# Reading a minibinder's interface with a YCII-related protein

The binder covered a sheet surface on its target, a YCII-related domain-containing protein from Actinomycetota, where leucine and isoleucine side chains lay between arginines and next to a helix.

Target sequence: MFLLRATYNRPIEEVDQLLEGHKAWIMKNFDEGRILLTARQVPLTGGIILARGESAEEMWAMLEEDPFKSSGMADYEVLEYAPVRAAEGVEGLLED

Starting minibinder, 63 residues: SLSRAQKTGLTRLAYLLMRAIARRDGDDGFKPSNVKVDFPDSDDDYEFAQSVLAEIEAEEEQQ

Folding the sequences together gives this model.
Amino acid sequence: MFLLRATYNRPIEEVDQLLEGHKAWIMKNFDEGRILLTARQVPLTGGIILARGESAEEMWAMLEEDPFKSSGMADYEVLEYAPVRAAEGVEGLLED
Amino acid sequence: SLSRAQKTGLTRLAYLLMRAIARRDGDDGFKPSNVKVDFPDSDDDYEFAQSVLAEIEAEEEQQ
Repeated sequence: MFLLRATYNRPIEEVDQLLEGHKAWIMKNFDEGRILLTARQVPLTGGIILARGESAEEMWAMLEEDPFKSSGMADYEVLEYAPVRAAEGVEGLLED
Repeated sequence: SLSRAQKTGLTRLAYLLMRAIARRDGDDGFKPSNVKVDFPDSDDDYEFAQSVLAEIEAEEEQQ
């Protein structure tokens, strides 16, 4: 599981022409199972995308197709987390 | 497509992660009203996500 944190460099009003492409990019990746949800911060200074994939390299490849990323409107941070591994660690403790 | 249980879990996770980032940046007042969660395939999921966020806010106020 990946957290993709977006930080916006410009007010969203200055990039209205990119918005349709950004929304299409979100929908495509949601339909294909890579994006699970998006969340926007209020006030709108950025947000997060919760995503699924095999590697951070895959996530960066997906992000390069985002018009917000390629234009420089959004800077992204990619964080990997593995909640399933925590469940396995708890199982080992229960065996004692 | 995601089940209601999966959407609940993902909404809670999204809020907790955003709150953790806010606290790292020195904002200890981050709360569910600072979040809008979207599931891109349905407008009906917005109201569901808002109900989950409202439950989280009520839980935090009991702390």

The binder's first helix lay across target L3, L36, L37, I48 and L50 and reached target R5. Its short strand paired with the target's backbone at T38 and R40, and the following loop met the target helix bearing M27 and F30.

All structures, and all judgments of whether binding rose, fell or held, were computed rather than measured. Each variant was made from the best design so far, the incumbent, and compared with it. Residues belong to the binder unless marked as the target's.

## 1. L13A/F39D

With L13A/F39D in place, the target was predicted to be engaged far worse than by the starting design. Helix residue L13 had rested on target L50, and loop residue F39 on target L37. The variant could not be placed reliably, so its contacts were unknown. Shrinking one hydrophobic side chain and charging another plausibly undermined packing, but their effects could not be separated.

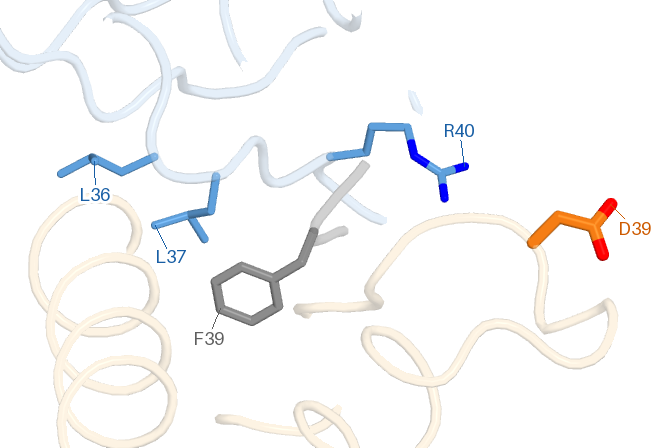
F39D laid onto the starting pose near target L36, L37 and R40, with the old side chain gray, the new one orange and target residues blue. Each close-up shows one of several predicted models, with close polar atoms joined by dashes; the discussion ignores those that don't recur across predictions.

## 2. M18Q/F39L

Against the starting design, M18Q/F39L came out far worse in predicted binding. M18, on the helix, had packed against target Q41 and I48, and F39 against target L37. No dependable pose emerged for the variant. Glutamine is more polar than methionine and leucine smaller than phenylalanine, so either could have weakened the nonpolar contact.

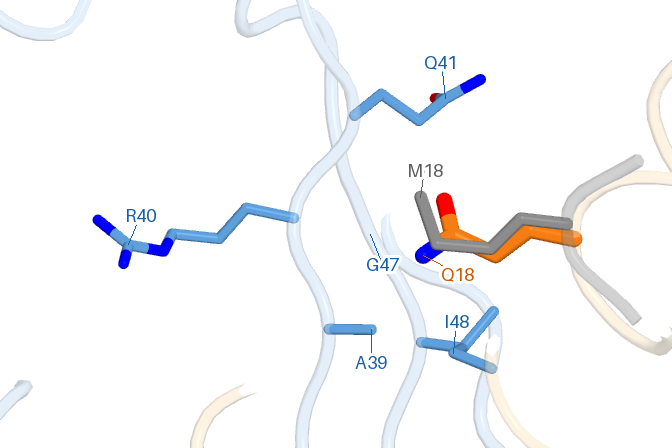
M18Q beside target A39, R40, Q41, G47 and I48.

## 3. P40G

For P40G, binding was expected to be stronger than the starting design's, and this variant became the incumbent. The loop proline had pressed against target I26, M27 and F30, whereas glycine only grazed the latter two. M18 gained contact with target A39, while D38 lost its salt bridge to target R40, and L10 and D41 lost packing on target L36 and F30, respectively.

These losses did not explain a gain. Perhaps glycine's flexible backbone let the neighboring strand and helix settle more comfortably.

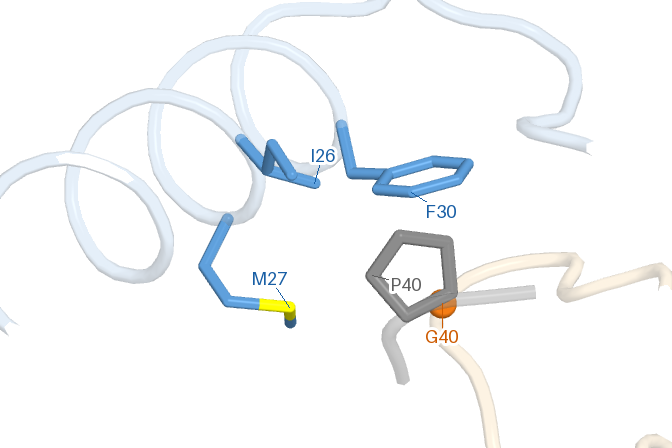
P40G beside target I26, M27 and F30.

## 4. D38Y/F39D

Following D38Y/F39D, the binder was predicted to hold the target far less tightly than the incumbent did. Y38 kept the strand's backbone hydrogen bonding to target T38, and D39 still lay against target L37. Elsewhere, D25 lost its salt bridge to target R5, and K36 its packing on target R40. A carboxylate beside leucine sheds water without gaining a partner, making F39D the likelier cause, though it was not tested alone.

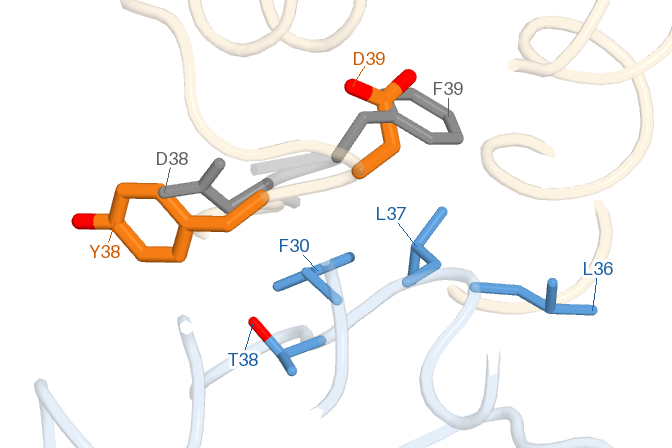
D38Y/F39D with target F30, L36, L37 and T38.

## 5. L17M/F39M

The computed read on L17M/F39M was a probable loss in affinity. On the helix, L17 had touched target I48, while methionine reached target L3, L50 and Y81 instead. M39 stayed on target L37, and M18 lost target A39. The wider reach at position 17 thus brought no net benefit, possibly because a flexible chain replaced the broad ring at 39.

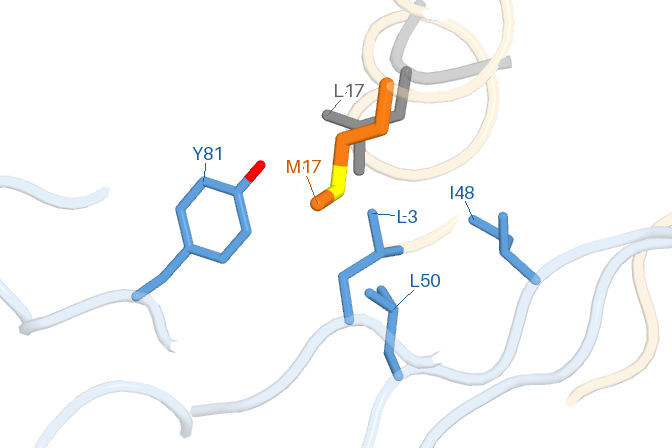
L17M among target L3, I48, L50 and Y81.

## 6. L17R/F39Y

With L17R/F39Y, modelled engagement was worse than the incumbent's. R17 left target I48 for target L3 and Y81, hydrogen bonding to the latter, and Y39 remained on target L37. L10 and A14 also picked up target L50 and I48, respectively. The cost of bringing a charge and a hydroxyl onto a greasy surface may have outweighed these additions.

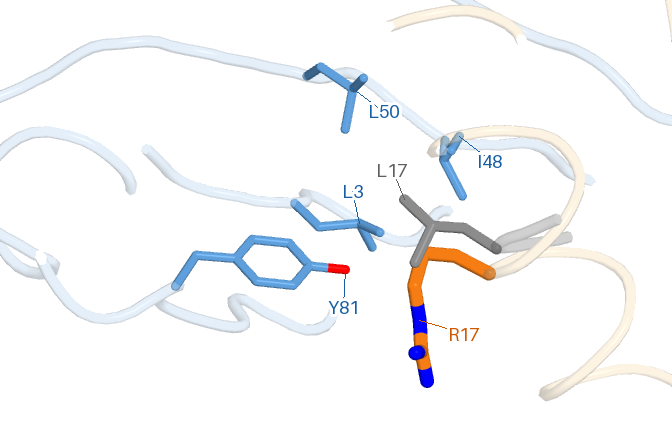
L17R among target L3, I48, L50 and Y81.

## 7. R24E/D25E

Set against the incumbent, R24E/D25E was computed to bind better, and both mutations were carried forward with P40G. R24, near the helix's end, had held a positive charge close to target R5. Glutamate turned that encounter into a salt bridge, while E25 preserved the bridge that D25 had made to the same arginine. M18 also gained contact with target R40. Relief of charge repulsion was the simplest explanation, although neither mutation was isolated.

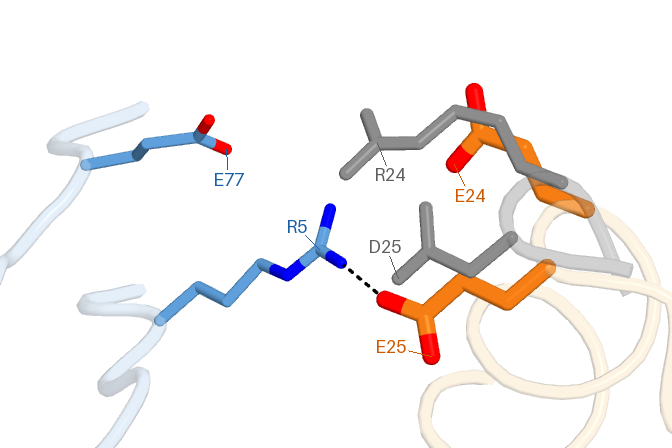
R24E/D25E near target R5 and E77.

## 8. K7M/D27N

For K7M/D27N, expected binding was stronger than the incumbent's, and the pair joined P40G/R24E/D25E in the new incumbent. Neither helix position 7 nor loop position 27 touched the target consistently, before or after. Both mutations removed a charge, but the contacts left the improvement unexplained.

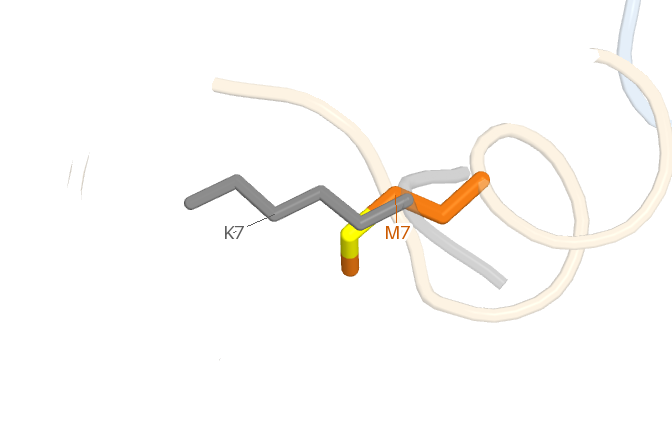
K7M, with no target residue near enough to be drawn.

## 9. L10Y/E25D

After L10Y/E25D, the binder was predicted to bind about as tightly as the incumbent, which was retained. Y10 kept leucine's contacts from the helix to target L36, V90 and L93, and added hydrogen bonding to the backbone of target G92 and L93. D25 still bridged to target R5, but E24 no longer did. Gains and losses may have cancelled, or each may have mattered little.

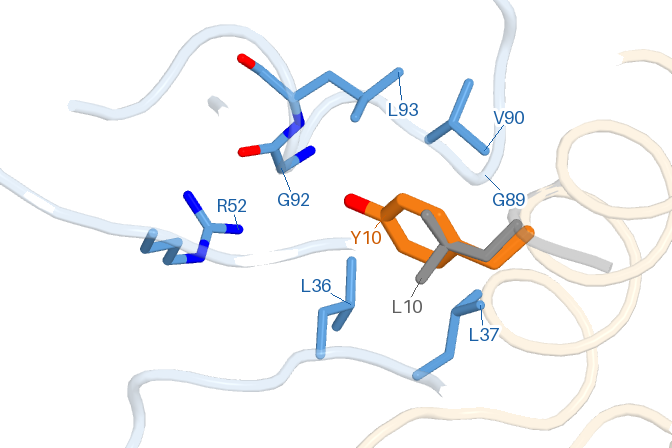
L10Y with target L36, L37, R52, G89, V90, G92 and L93.

## 10. L2F

The prediction for L2F was probably no real difference in affinity, and it was not adopted. In the loop before the helix, leucine and phenylalanine both leaned on target L36. The larger ring found no new partner, suggesting that leucine already supplied what this spot could use.

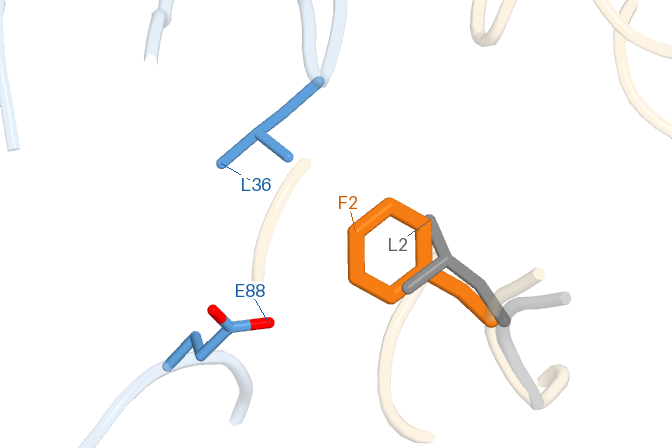
L2F near target L36 and E88.

## 11. L17A

With L17A in place, the target was engaged about as well in the model, and the incumbent stayed. Leucine had packed against target L3 and I48, which alanine scarcely reached. V37 gained target L37, while M18 lost target G47 and E24 its bridge to target R5. Apparently neither bulk at position 17 nor that bridge was essential, hinting that any benefit of R24E lay mainly in removing repulsion.

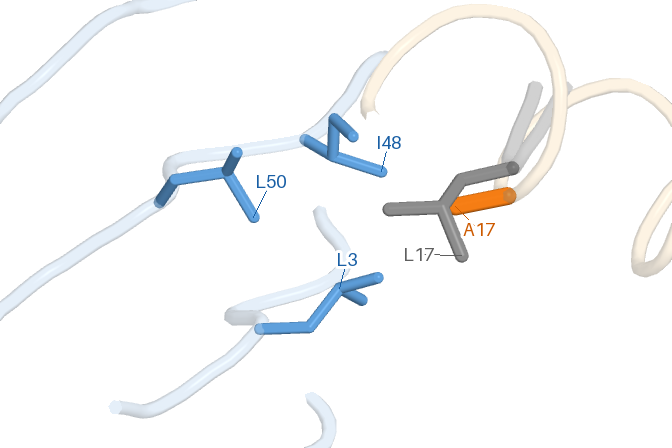
L17A beside target L3, I48 and L50.

## 12. L10I/E25V

Compared with the incumbent, L10I/E25V fared far worse in predicted binding. L10 had nestled among target L36, V90 and L93, and E25 had paired with target R5. The variant's pose was too uncertain to read. Valine cannot form a salt bridge, and both new residues branch at the beta carbon, which suits helices less well. Either effect could have contributed.

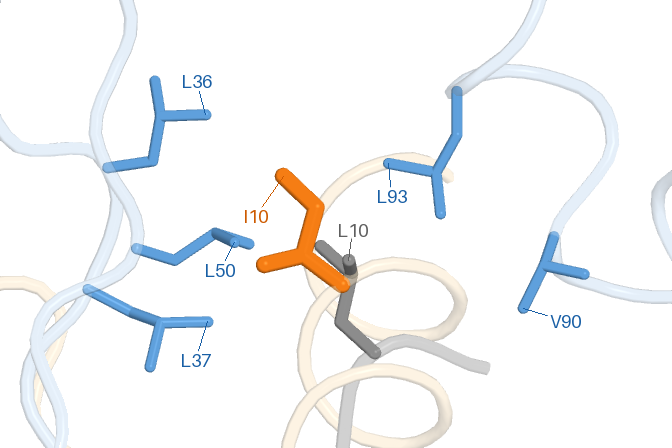
L10I with target L36, L37, L50, V90 and L93.

## 13. L17M/K36M

For L17M/K36M, binding was expected to be much weaker than the incumbent's. M17 kept target L3 and I48 and added target L50 and Y81. On the strand, M36 preserved lysine's backbone hydrogen bond to target R40 and its packing on target R40 and V42.

M18 lost target G47 and E24 its bridge to target R5, but both losses had been tolerated with L17A. The contacts therefore did not explain the drop, leaving crowding at 17 or the missing charge at 36 as possibilities.

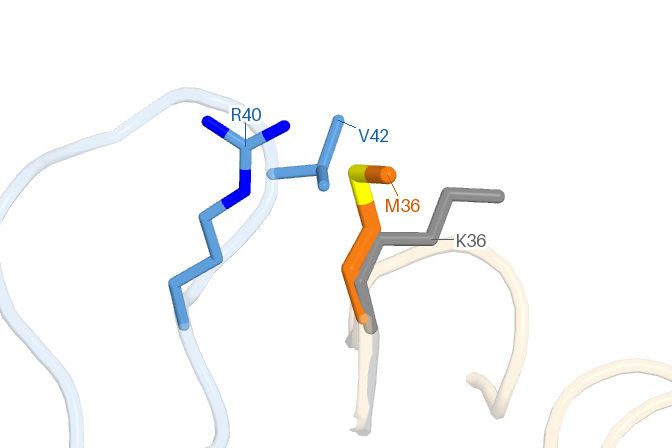
K36M beside target R40 and V42.

## 14. K36L/D38Y

Following K36L/D38Y, predicted binding was about as tight as before, so the incumbent stood. Both strand positions kept their backbone hydrogen bonds. L36 still touched target V42 but gave up packing on target R40, which Y38 now contacted. Among other shifts, Q6 gained target L93 and D41 gained target M27. Lysine's charge was thus dispensable here, perhaps because tyrosine compensated.

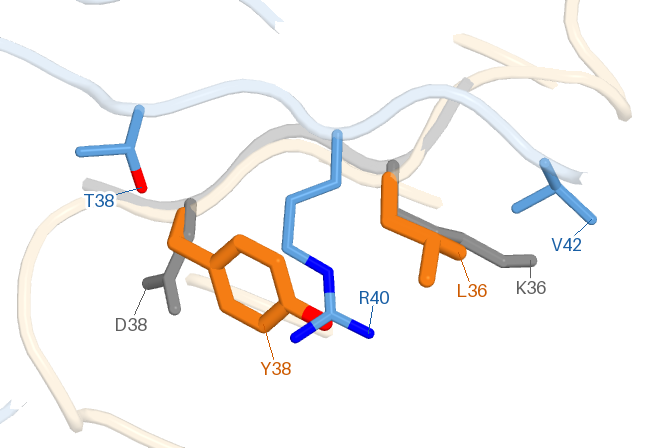
K36L/D38Y along target T38, R40 and V42.

## 15. A5T/D38M

The computed read on A5T/D38M was little or no change in affinity, and neither mutation was kept. Helix position 5 skimmed target G89 with either side chain. M38 maintained the backbone hydrogen bond to target T38 and reached target M27. That added packing brought no evident benefit, consistent with position 38 working chiefly through its backbone.

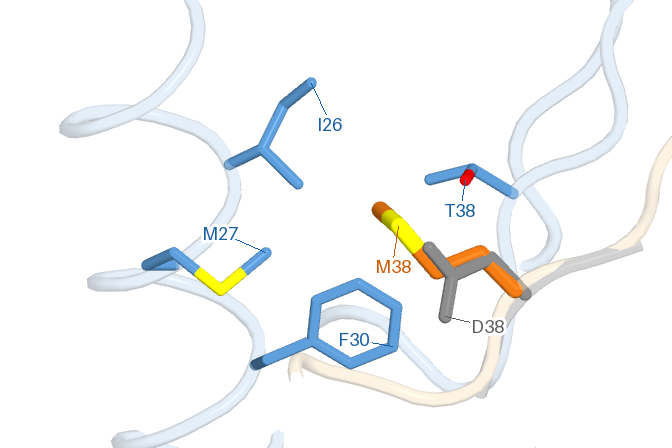
D38M with target I26, M27, F30 and T38.

## 16. F39L

With F39L alone, the target was predicted to be engaged worse than by the incumbent. Leucine still met target L37, as L10 now did too, and E24 lost its bridge to target R5. This variant isolated position 39 and suggested that hydrophobicity was not enough there. Phenylalanine's size and flat shape probably fitted the site better.

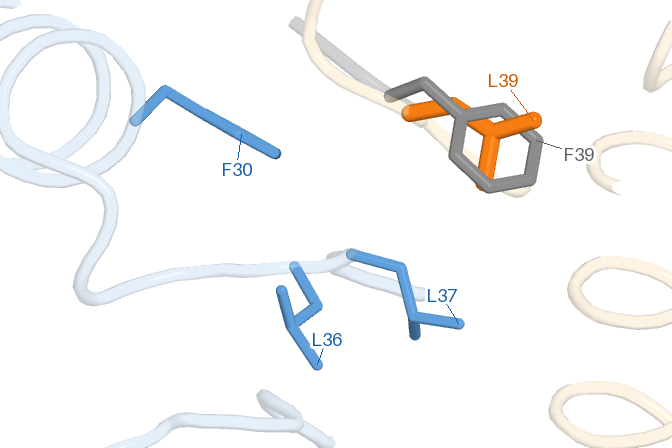
F39L near target F30, L36 and L37.

## 17. L17I/D38H

Beside the incumbent, L17I/D38H was roughly equivalent in computed binding and was not carried forward. Isoleucine reproduced leucine's contacts with target L3 and I48, histidine retained the backbone bond to target T38, and D41 gained target M27. Strand pairing uses main-chain atoms, which probably explained the tolerance at 38.

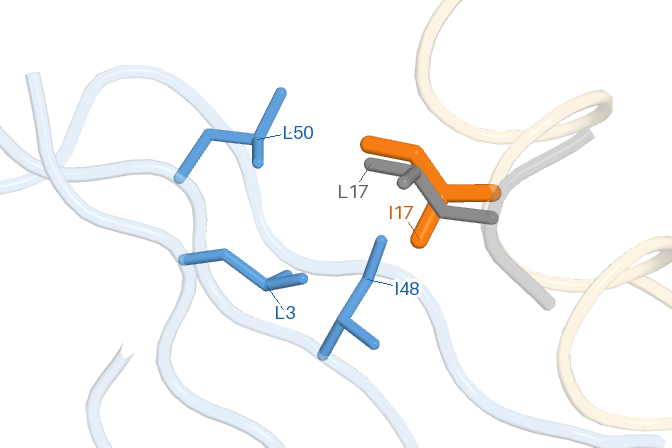
L17I beside target L3, I48 and L50.

## 18. K36F

For K36F, expected binding was far weaker than the incumbent's. Phenylalanine kept the backbone bond and packing with target R40 but lost target V42, while L10 gained target L37. Because leucine had been tolerated alongside D38Y, charge loss alone seemed an incomplete explanation. A rigid ring may have fitted poorly between target R40 and V42.

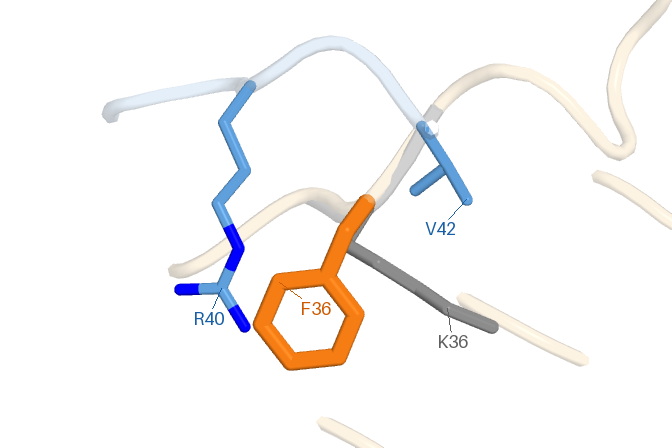
K36F beside target R40 and V42.

## 19. Q6E/D38Y

Following Q6E/D38Y, the binder was predicted to hold the target about as tightly as the incumbent, which remained in place. On the helix, E6 lost glutamine's contact with target G89. Y38 kept the backbone bond to target T38 and lay against target R40. Other shifts, including loss of the E24 bridge, echoed earlier neutral variants. This second tolerated D38Y further implicated F39D in variant 4.

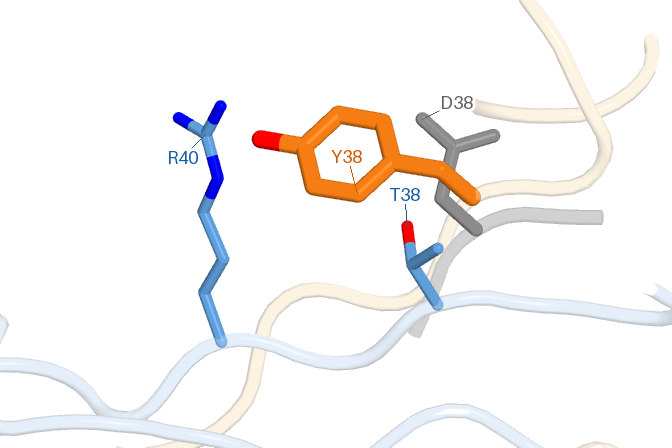
D38Y beside target T38 and R40.

## The final design and what the target wants

The best design overall carried K7M/R24E/D25E/D27N/P40G. It was predicted to bind far better than the start, with a confidently modelled interface.

Final sequence: SLSRAQMTGLTRLAYLLMRAIAREEGNDGFKPSNVKVDFGDSDDDYEFAQSVLAEIEAEEEQQ

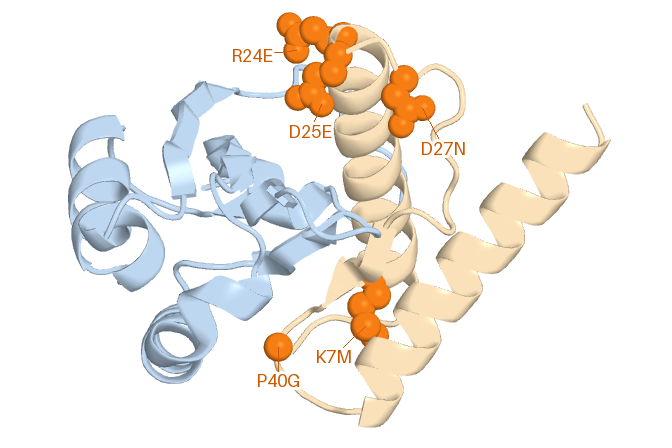
The final complex, with the target pale blue, the binder pale orange and side chains that differ from the start as orange spheres.

The predictions favored a hydrophobic helix face, with L10 against target L36, V90 and L93, A14 against target L37, and M18 spanning target A39 to Q41, G47 and I48. Tyrosine was tolerated at 10, whereas L10I and M18Q each appeared in a much poorer pair. Position 17 accepted leucine, isoleucine or alanine, while the longer methionine and arginine occurred only in losing pairs. Near target R5, the predictions favored acidic residues at 24 and 25, arguing against a positive charge at 24 or giving up the acid at 25.

Along the target's strand, backbone hydrogen bonds from N34, K36 and D38 anchored the binder to target V42, R40 and T38. Position 38 accepted varied side chains. Position 36 suited lysine, or leucine alongside Y38, but phenylalanine was strongly disfavored and methionine remained suspect. In the following loop, the predictions favored glycine over proline at 40 and phenylalanine at 39, against target L37. Every variant that replaced F39 was predicted to bind more weakly.